# Mutating a minibinder against a DinB family protein

A phenylalanine juts from a helix near the C-terminus of a DinB family protein from Ignavibacteria, offering a flat, nonpolar face among histidines and arginines. A 64-residue minibinder was modelled across this site. All structures and binding effects described here came from computation, not experiment.

Target sequence: MPLPRPTLDRLKTQHEVVGILISGLSKSELKFRPIPEKWSVHENIAHLTCYQPRVVARTQKILDEDNPSFPAYIPEDDSEFPDFLAMSIEELISHLNTMRMELVDLISNLTDEQLKRTGSHAKFGKMNVIEWTEFFLLHEAHHLHTIFRLTRSIKKL

Starting binder: EISFSDFFDSDELDEFFEDLKSVRNSEAGRELLRSFVGFLEFFYRFGRFDPEAERLLRKFRSLL

The predicted pose of the binder on its target:
């Protein structure tokens, strides 16, 4: 089955929502945690950016191996996450955009045979490349929803 | 097998729906709307049946 066009269209554009959502907010507003136990806007964006190269690497491993296994991704266990947390919002968005172009280029050039290849998620089980792409978009949308609610809370103050 | 409810609380999404109604004509609101409709359609189409996802799909589509 070829990559569905709506899936590719979301892959190309969904991340651009970040810049729209944060428009007009100051650096201090982006770093503010309205709920101390939960991430700020900045921390959510750092997580999204840090995750991008993990998605590219996972896709490449699925192309190279027969049904490889993947543990659940835990941001606090990622040794590079502190580096992304330390970046400015401008640096994070620049990296997010550049890394998305790499992912789009990778996924959009896959054959139907390559798209059928699978990897196993520790919690969700066996998924092909199309399902992994949708899983990624779902994970990103979850964080975009969180960012949307945070920015609305901030703007109402 | 991935369930929509593994990622989203229905009550949070009902609140999100109400927030999205107020900004649905904005560029950000429309992009988020397209994203969530796309996810719900994917789950519905590819055998990831979830009655809550179907309810939400109909609700979010109504804003298009």
């Amino acid at each position: 089955m070829p990559l569905p066009r709506p899936t590719l269209d979301r892959l190309k554009t969904q991340h651009e929502v970040v810049g729209i959502l944060i428009s007009g907010l100051s650096k201090s507003e982006l770093k503010f945690r309205p709920i101390p136990e939960k991430w700020s806007v900045h921390e959510n964006i750092a997580h999204l950016t840090c995750y991008q190269p993990r998605v590219v690497a996972r896709t490449q491993k699925i192309l190279d191996e027969d049904n490889p296994s993947f543990p659940a991704y835990i941001p606090e266990d990622d040794s590079e996450f502190p580096d992304f947390l330390a970046m400015s919002i401008e640096e994070l968005i620049s990296h997010l955009n550049t890394m998305r172009m790499e992912l789009v280029d990778l996924i959009s050039n896959l054959t139907d045979e390559q798209l059928k290849r699978t990897g196993s998620h520790a919690k969700f089980g066996k998924m092909n490349v199309i399902e992994w792409t949708e899983f990624f978009l779902l994970h990103e949308a979850h964080h975009l929803h969180t960012i949307f609610r945070l920015t609305r809370s901030i703007k109402k103050l | 097998e991935i369930s929509f409810s593994d990622f989203f609380d229905s009550d949070e999404l009902d609140e999100f729906f109400e927030d999205l109604k107020s900004v649905r004509n904005s560029e950000a609101g429309r992009e988020l709307l397209r994203s969530f409709v796309g996810f719900l359609e994917f789950f519905y189409r590819f055998g990831r049946f979830d009655p809550e996802a179907e309810r939400l799909l109909r609700k979010f589509r109504s804003l298009l």

That phenylalanine, target F148, lay against binder F16, D19 and V23 from helix 1 and L32 from helix 2. The binder's N-terminal loop reached toward target F124 and L138. Each step began from the best design so far.

## Step 1: F7→S, L20→N, L32→K, F39→L

Predicted binding was weaker with F7→S, L20→N, L32→K and F39→L, and the starting design stayed. In the binder loop, F7 had rested on target F124, F135 and L138, while L20 in helix 1 only grazed target F148. In helix 2, L32 had covered target V17, L144 and F148, and F39 had met target L138. Putting polar or charged groups against these oily surfaces was probably costly, but the variant could not be placed reliably.

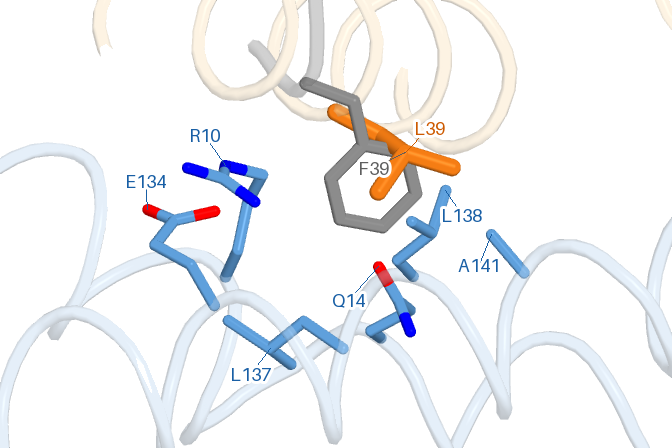
F39→L overlaid on the earlier pose near target E134 and L138, with the old side chain gray, the new one orange and target residues blue. Each close-up shows one of several predicted models, with close polar atoms joined by dashes; the discussion ignores those that don't recur across predictions.

## Step 2: F16→I

F16→I outperformed the starting design in silico by a wide margin and was kept. This helix 1 phenylalanine had touched target H145 and F148, whereas isoleucine held only H145. Binder D19 gained a hydrogen bond to that histidine, and binder E12 settled against target H142. The binder's N-terminal tip left target F124 and F135 and gained target E131. The smaller side chain may have let helix 1 seat better.

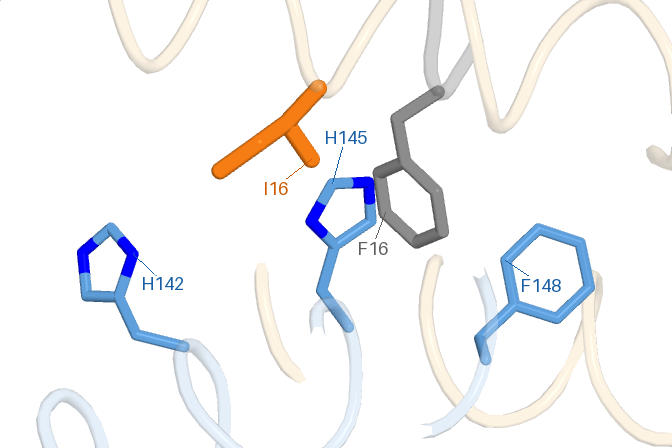
F16→I beside target H142, H145 and F148.

## Step 3: E27→A, F46→E

Together, E27→A and F46→E were predicted to be harmless, but brought no gain and were not kept. These helix 2 mutations loosened contact with target I20 and gave up target M1 and P4, respectively, while binder E12 left target H142. A new salt bridge between binder R48 and target E131 may have offset the losses.

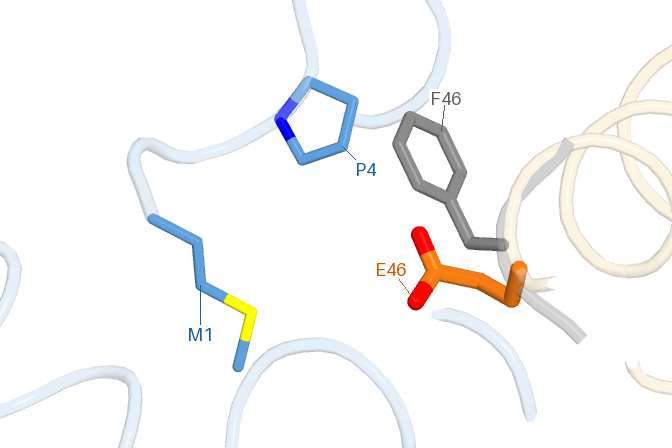
F46→E beside target M1 and P4.

## Step 4: F7→E, F39→L, F42→W

The combination of F7→E, F39→L and F42→W underperformed badly in silico and was dropped. Binder F7 had nestled among target F124, M127 and F135, an unlikely home for a carboxylate. In helix 2, F39 had lain on target E134 and L138, and F42 on target I130 and E134. No dependable pose emerged, and no single mutation could be blamed.

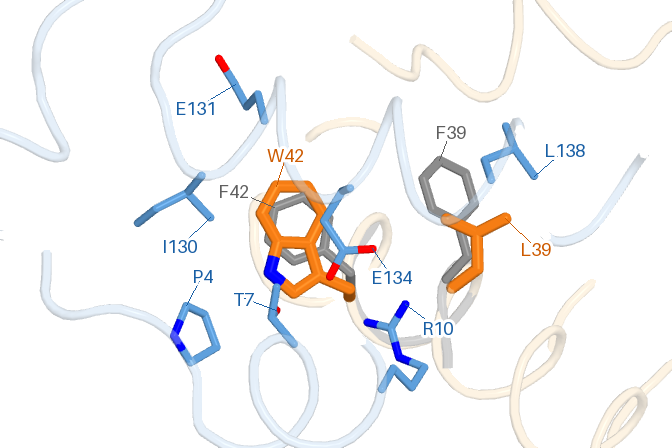
F42→W and F39→L overlaid on the earlier pose near target I130, E134 and L138.

## Step 5: I2→L, S22→G

With I2→L and S22→G, predicted binding was stronger, and both were carried forward. In the binder loop, leucine touched target M127 and E131 just as isoleucine had. In helix 1, glycine gave up the serine's hydrogen bond to target R152. These contacts did not explain the gain.

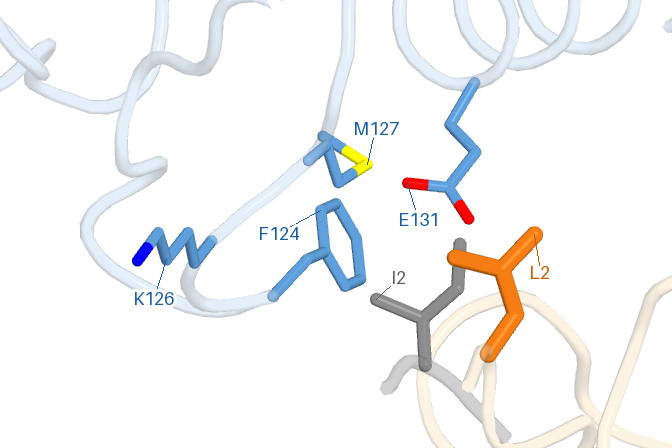
I2→L beside target F124, M127 and E131.

## Step 6: E12→S, I16→L, E27→M, F42→Y

E12→S, I16→L, E27→M and F42→Y were predicted to be very harmful as a set and were discarded. The short serine in helix 1 lost target H142, while binder L16, M27 and Y42 kept their predecessors' partners. Elsewhere, binder F36 also lost target H142 and binder F7 lost target M127, although binder L2 gained target F124. Uncovering the histidine may have contributed.

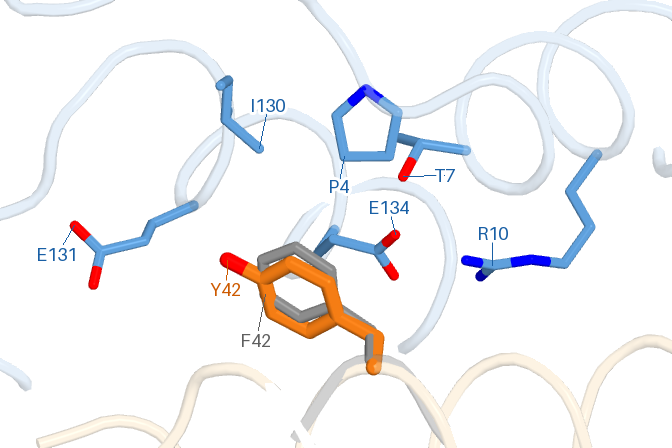
F42→Y beside target I130, E131 and E134.

## Step 7: A28→Q, F42→H, F46→R

Predicted binding was far weaker after A28→Q, F42→H and F46→R, all in helix 2, so none was kept. Binder A28 had sat close to target V17, I20 and L21, perhaps leaving little room for glutamine. The phenylalanines had covered target I130, E134, M1 and P4, and their replacements were more polar. Either crowding or polarity could have mattered, but the variant's placement was too uncertain to tell.

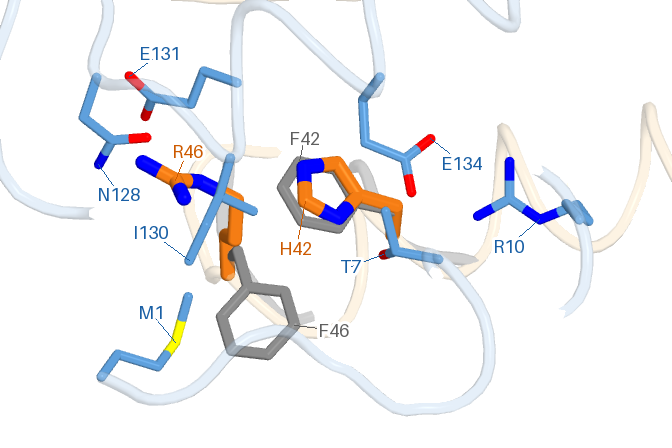
F42→H and F46→R overlaid on the earlier pose near target M1, I130 and E134.

## Step 8: L2→V, F42→G, F46→W

A variant with L2→V, F42→G and F46→W greatly underperformed in silico and was set aside. Valine traded target M127 and E131 for F124. Glycine abandoned target I130 and scarcely reached E134, although tryptophan picked up I130. Binder F36 again lost target H142, amid other shifts. Replacing a ring with glycine plausibly cost both packing and helix stability.

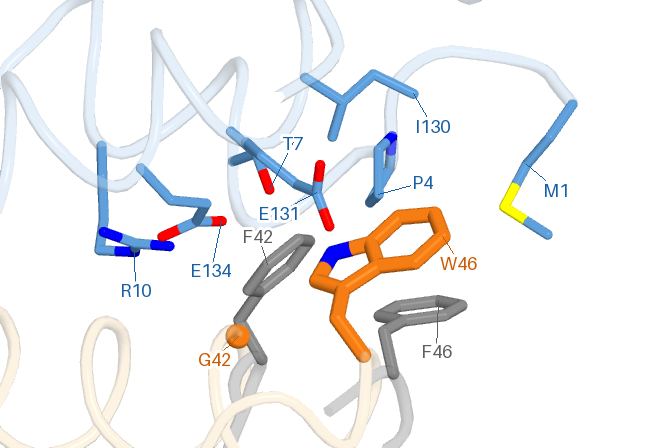
F46→W and F42→G beside target M1, P4, I130 and E134.

## Step 9: G38→E

On its own, G38→E was predicted to be very harmful, and glycine stayed. This helix 2 residue had formed a backbone hydrogen bond to target R10. Glutamate instead leaned on that arginine and made a salt bridge with it. An exposed charge pair often gains little over hydration, and the added bulk may have prevented the close backbone approach.

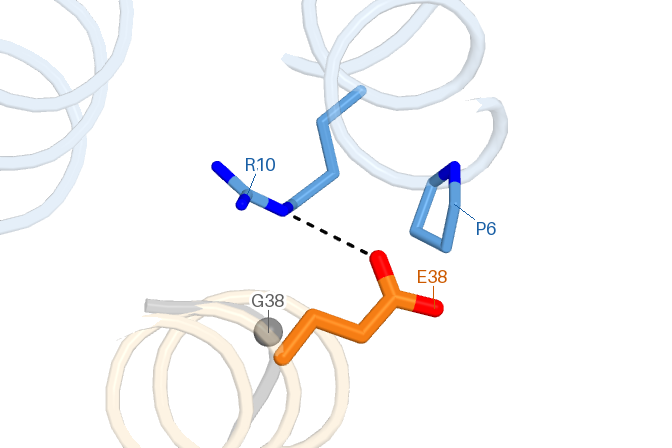
G38→E beside target P6 and R10.

## Step 10: G22→A, V23→A, G29→A

G22→A, V23→A and G29→A were jointly predicted to be helpful and entered the best design so far. Binder A23 still touched target F148, and A29 in helix 2 now reached the same ring. Binder A28 gained target L21, while position 22 still had no lasting contact. Alanine favors helices more than glycine does, so steadier helices and a closer fit may both have helped.

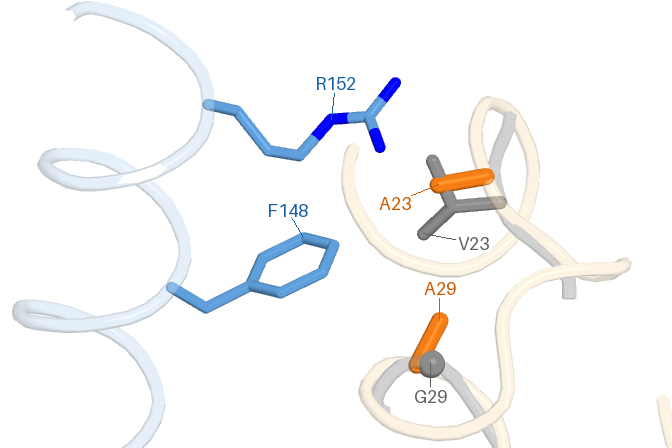
V23→A and G29→A beside target F148 and R152.

## Step 11: E27→D, F36→M

The pair E27→D and F36→M underperformed in silico and was dropped. The shorter aspartate only brushed target I20. Binder F36, in mid-helix 2, had spanned target L138, A141, H142 and H145, but methionine held none steadily. A flexible chain seemed a poor substitute for the broad ring.

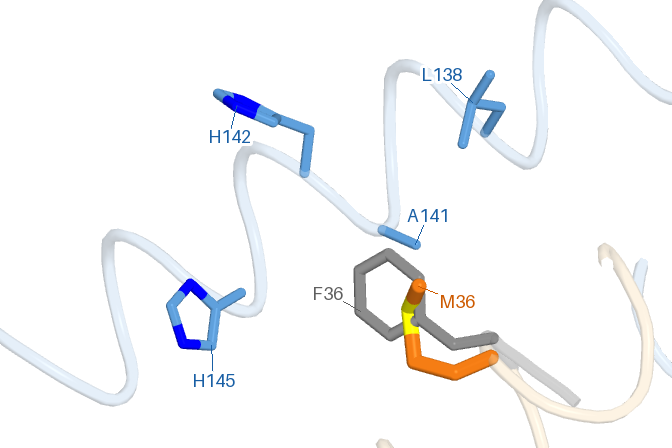
F36→M beside target L138, A141, H142 and H145.

## Step 12: L32→Y

L32→Y made predicted binding much weaker and was rejected. Leucine had fitted against target L144 and F148, and the tyrosine variant yielded no trustworthy pose. Its longer, hydroxyl-tipped side chain probably did not fit that nonpolar space.

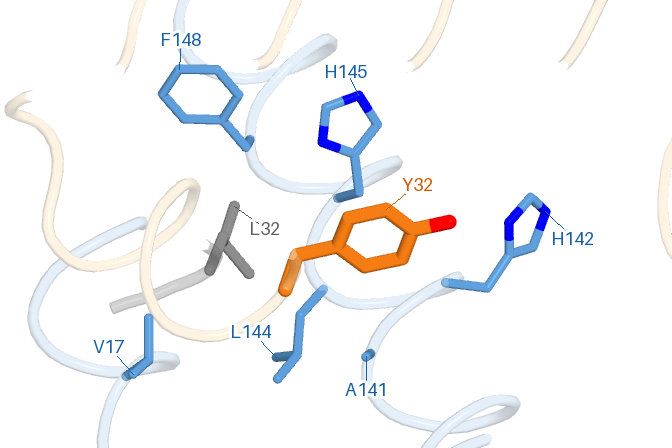
L32→Y among target V17, L144 and F148.

## Step 13: A29→F

A29→F was predicted to be harmful, so alanine remained. Its methyl group had touched target F148, but the new ring found no stable partner, and binder F36 lost target L138. The gap apparently suited a methyl better than an aromatic ring.

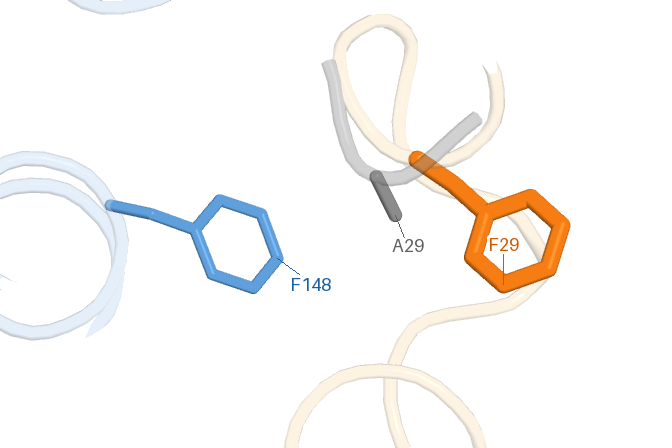
A29→F beside target F148.

## Step 14: A23→G, F36→L

Combining A23→G with F36→L gave far weaker predicted binding, and neither was kept. Glycine let go of target F148, and leucine lost the whole patch around target A141 and H145. Binder A28, F39 and F46 also shed contacts, suggesting that helix 2 had loosened along its length.

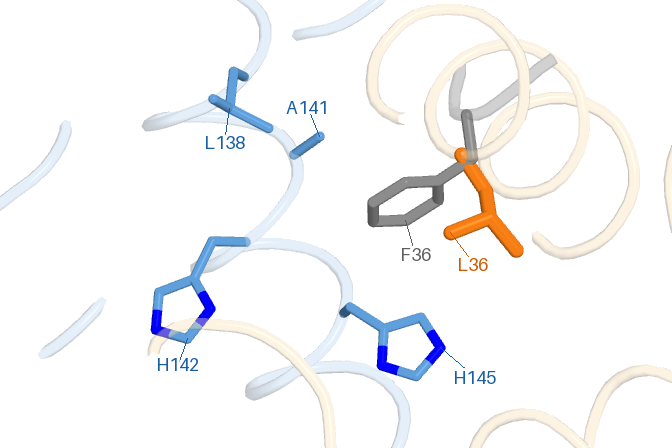
F36→L beside target L138, A141, H142 and H145.

## Step 15: E12→M, F36→M

With E12→M and F36→M, the design underperformed in silico and was set aside. Binder M12 preserved the contact with target H142, but M36 merely grazed target A141, and binder F39 lost target E134. As in step 11, the missing ring was the likelier cause, though it was never removed alone.

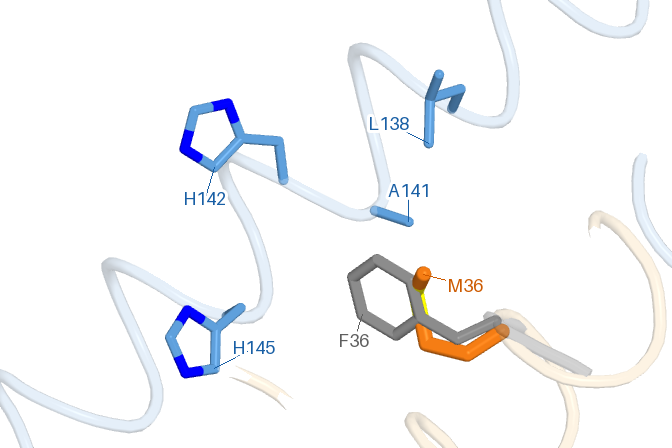
F36→M near target L138, A141, H142 and H145.

## Step 16: E1→Q, F7→V, F8→V, F39→W

E1→Q, F7→V, F8→V and F39→W together outperformed the best design so far in silico and were kept. In the binder loop, Q1 skimmed target E131, V7 gave up most of the phenylalanine's packing, and V8 gained target L138. Binder W39 retained target E134 and L138, while binder D19 and F36 lost packing on target R149 and L138, respectively. The larger ring and the new valine contact may have outweighed those losses.

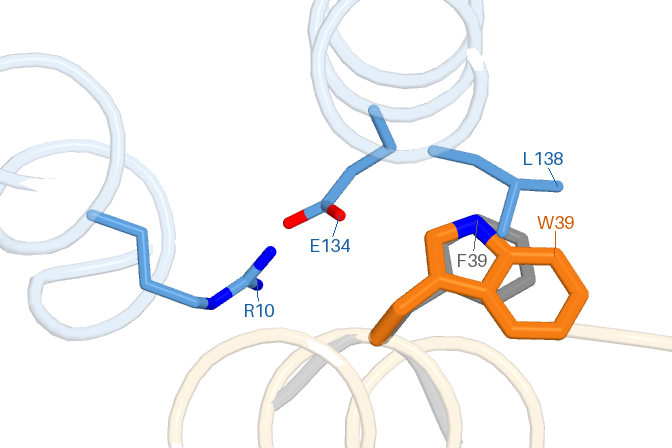
F39→W beside target R10, E134 and L138.

## What this target wants from a binder

The best design overall carried E1→Q, I2→L, F7→V, F8→V, F16→I, S22→A, V23→A, G29→A and F39→W. Its interface was modelled with confidence, and its predicted binding was far stronger than at the start.

Final binder: QLSFSDVVDSDELDEIFEDLKAARNSEAARELLRSFVGWLEFFYRFGRFDPEAERLLRKFRSLL

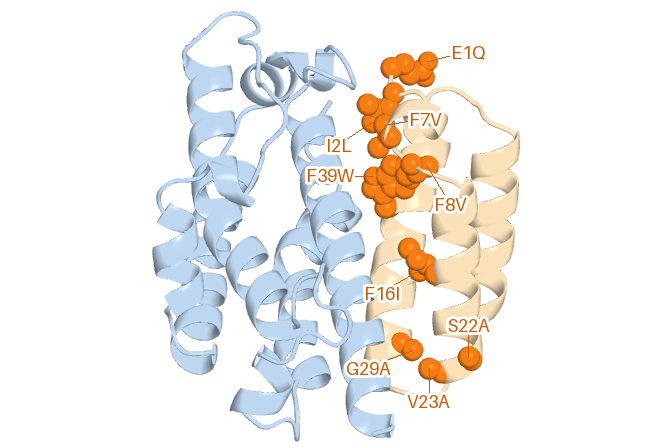
The final complex, with the target pale blue, the binder pale orange and side chains that differ from the start as orange spheres.

The predictions favored a nonpolar face on binder helix 2: leucine at 32 against target L144 and F148, phenylalanine at 36 over target A141, H142 and H145, an aromatic ring at 39 on target E134 and L138, and phenylalanine at 42 on target I130 and E134. The evidence for those rings came only from combined mutations.

Elsewhere they favored compact binder residues: isoleucine at 16 on target H145, alanines at 23 and 29 around target F148, and glycine at 38 beside target R10. Binder D19 and S35 supplied polar contacts but were never varied.

The predictions disfavored bulky rings at binder positions 16, 29 and 32, glutamate at 38, and every combination that replaced F36 or F42 or made position 7 polar.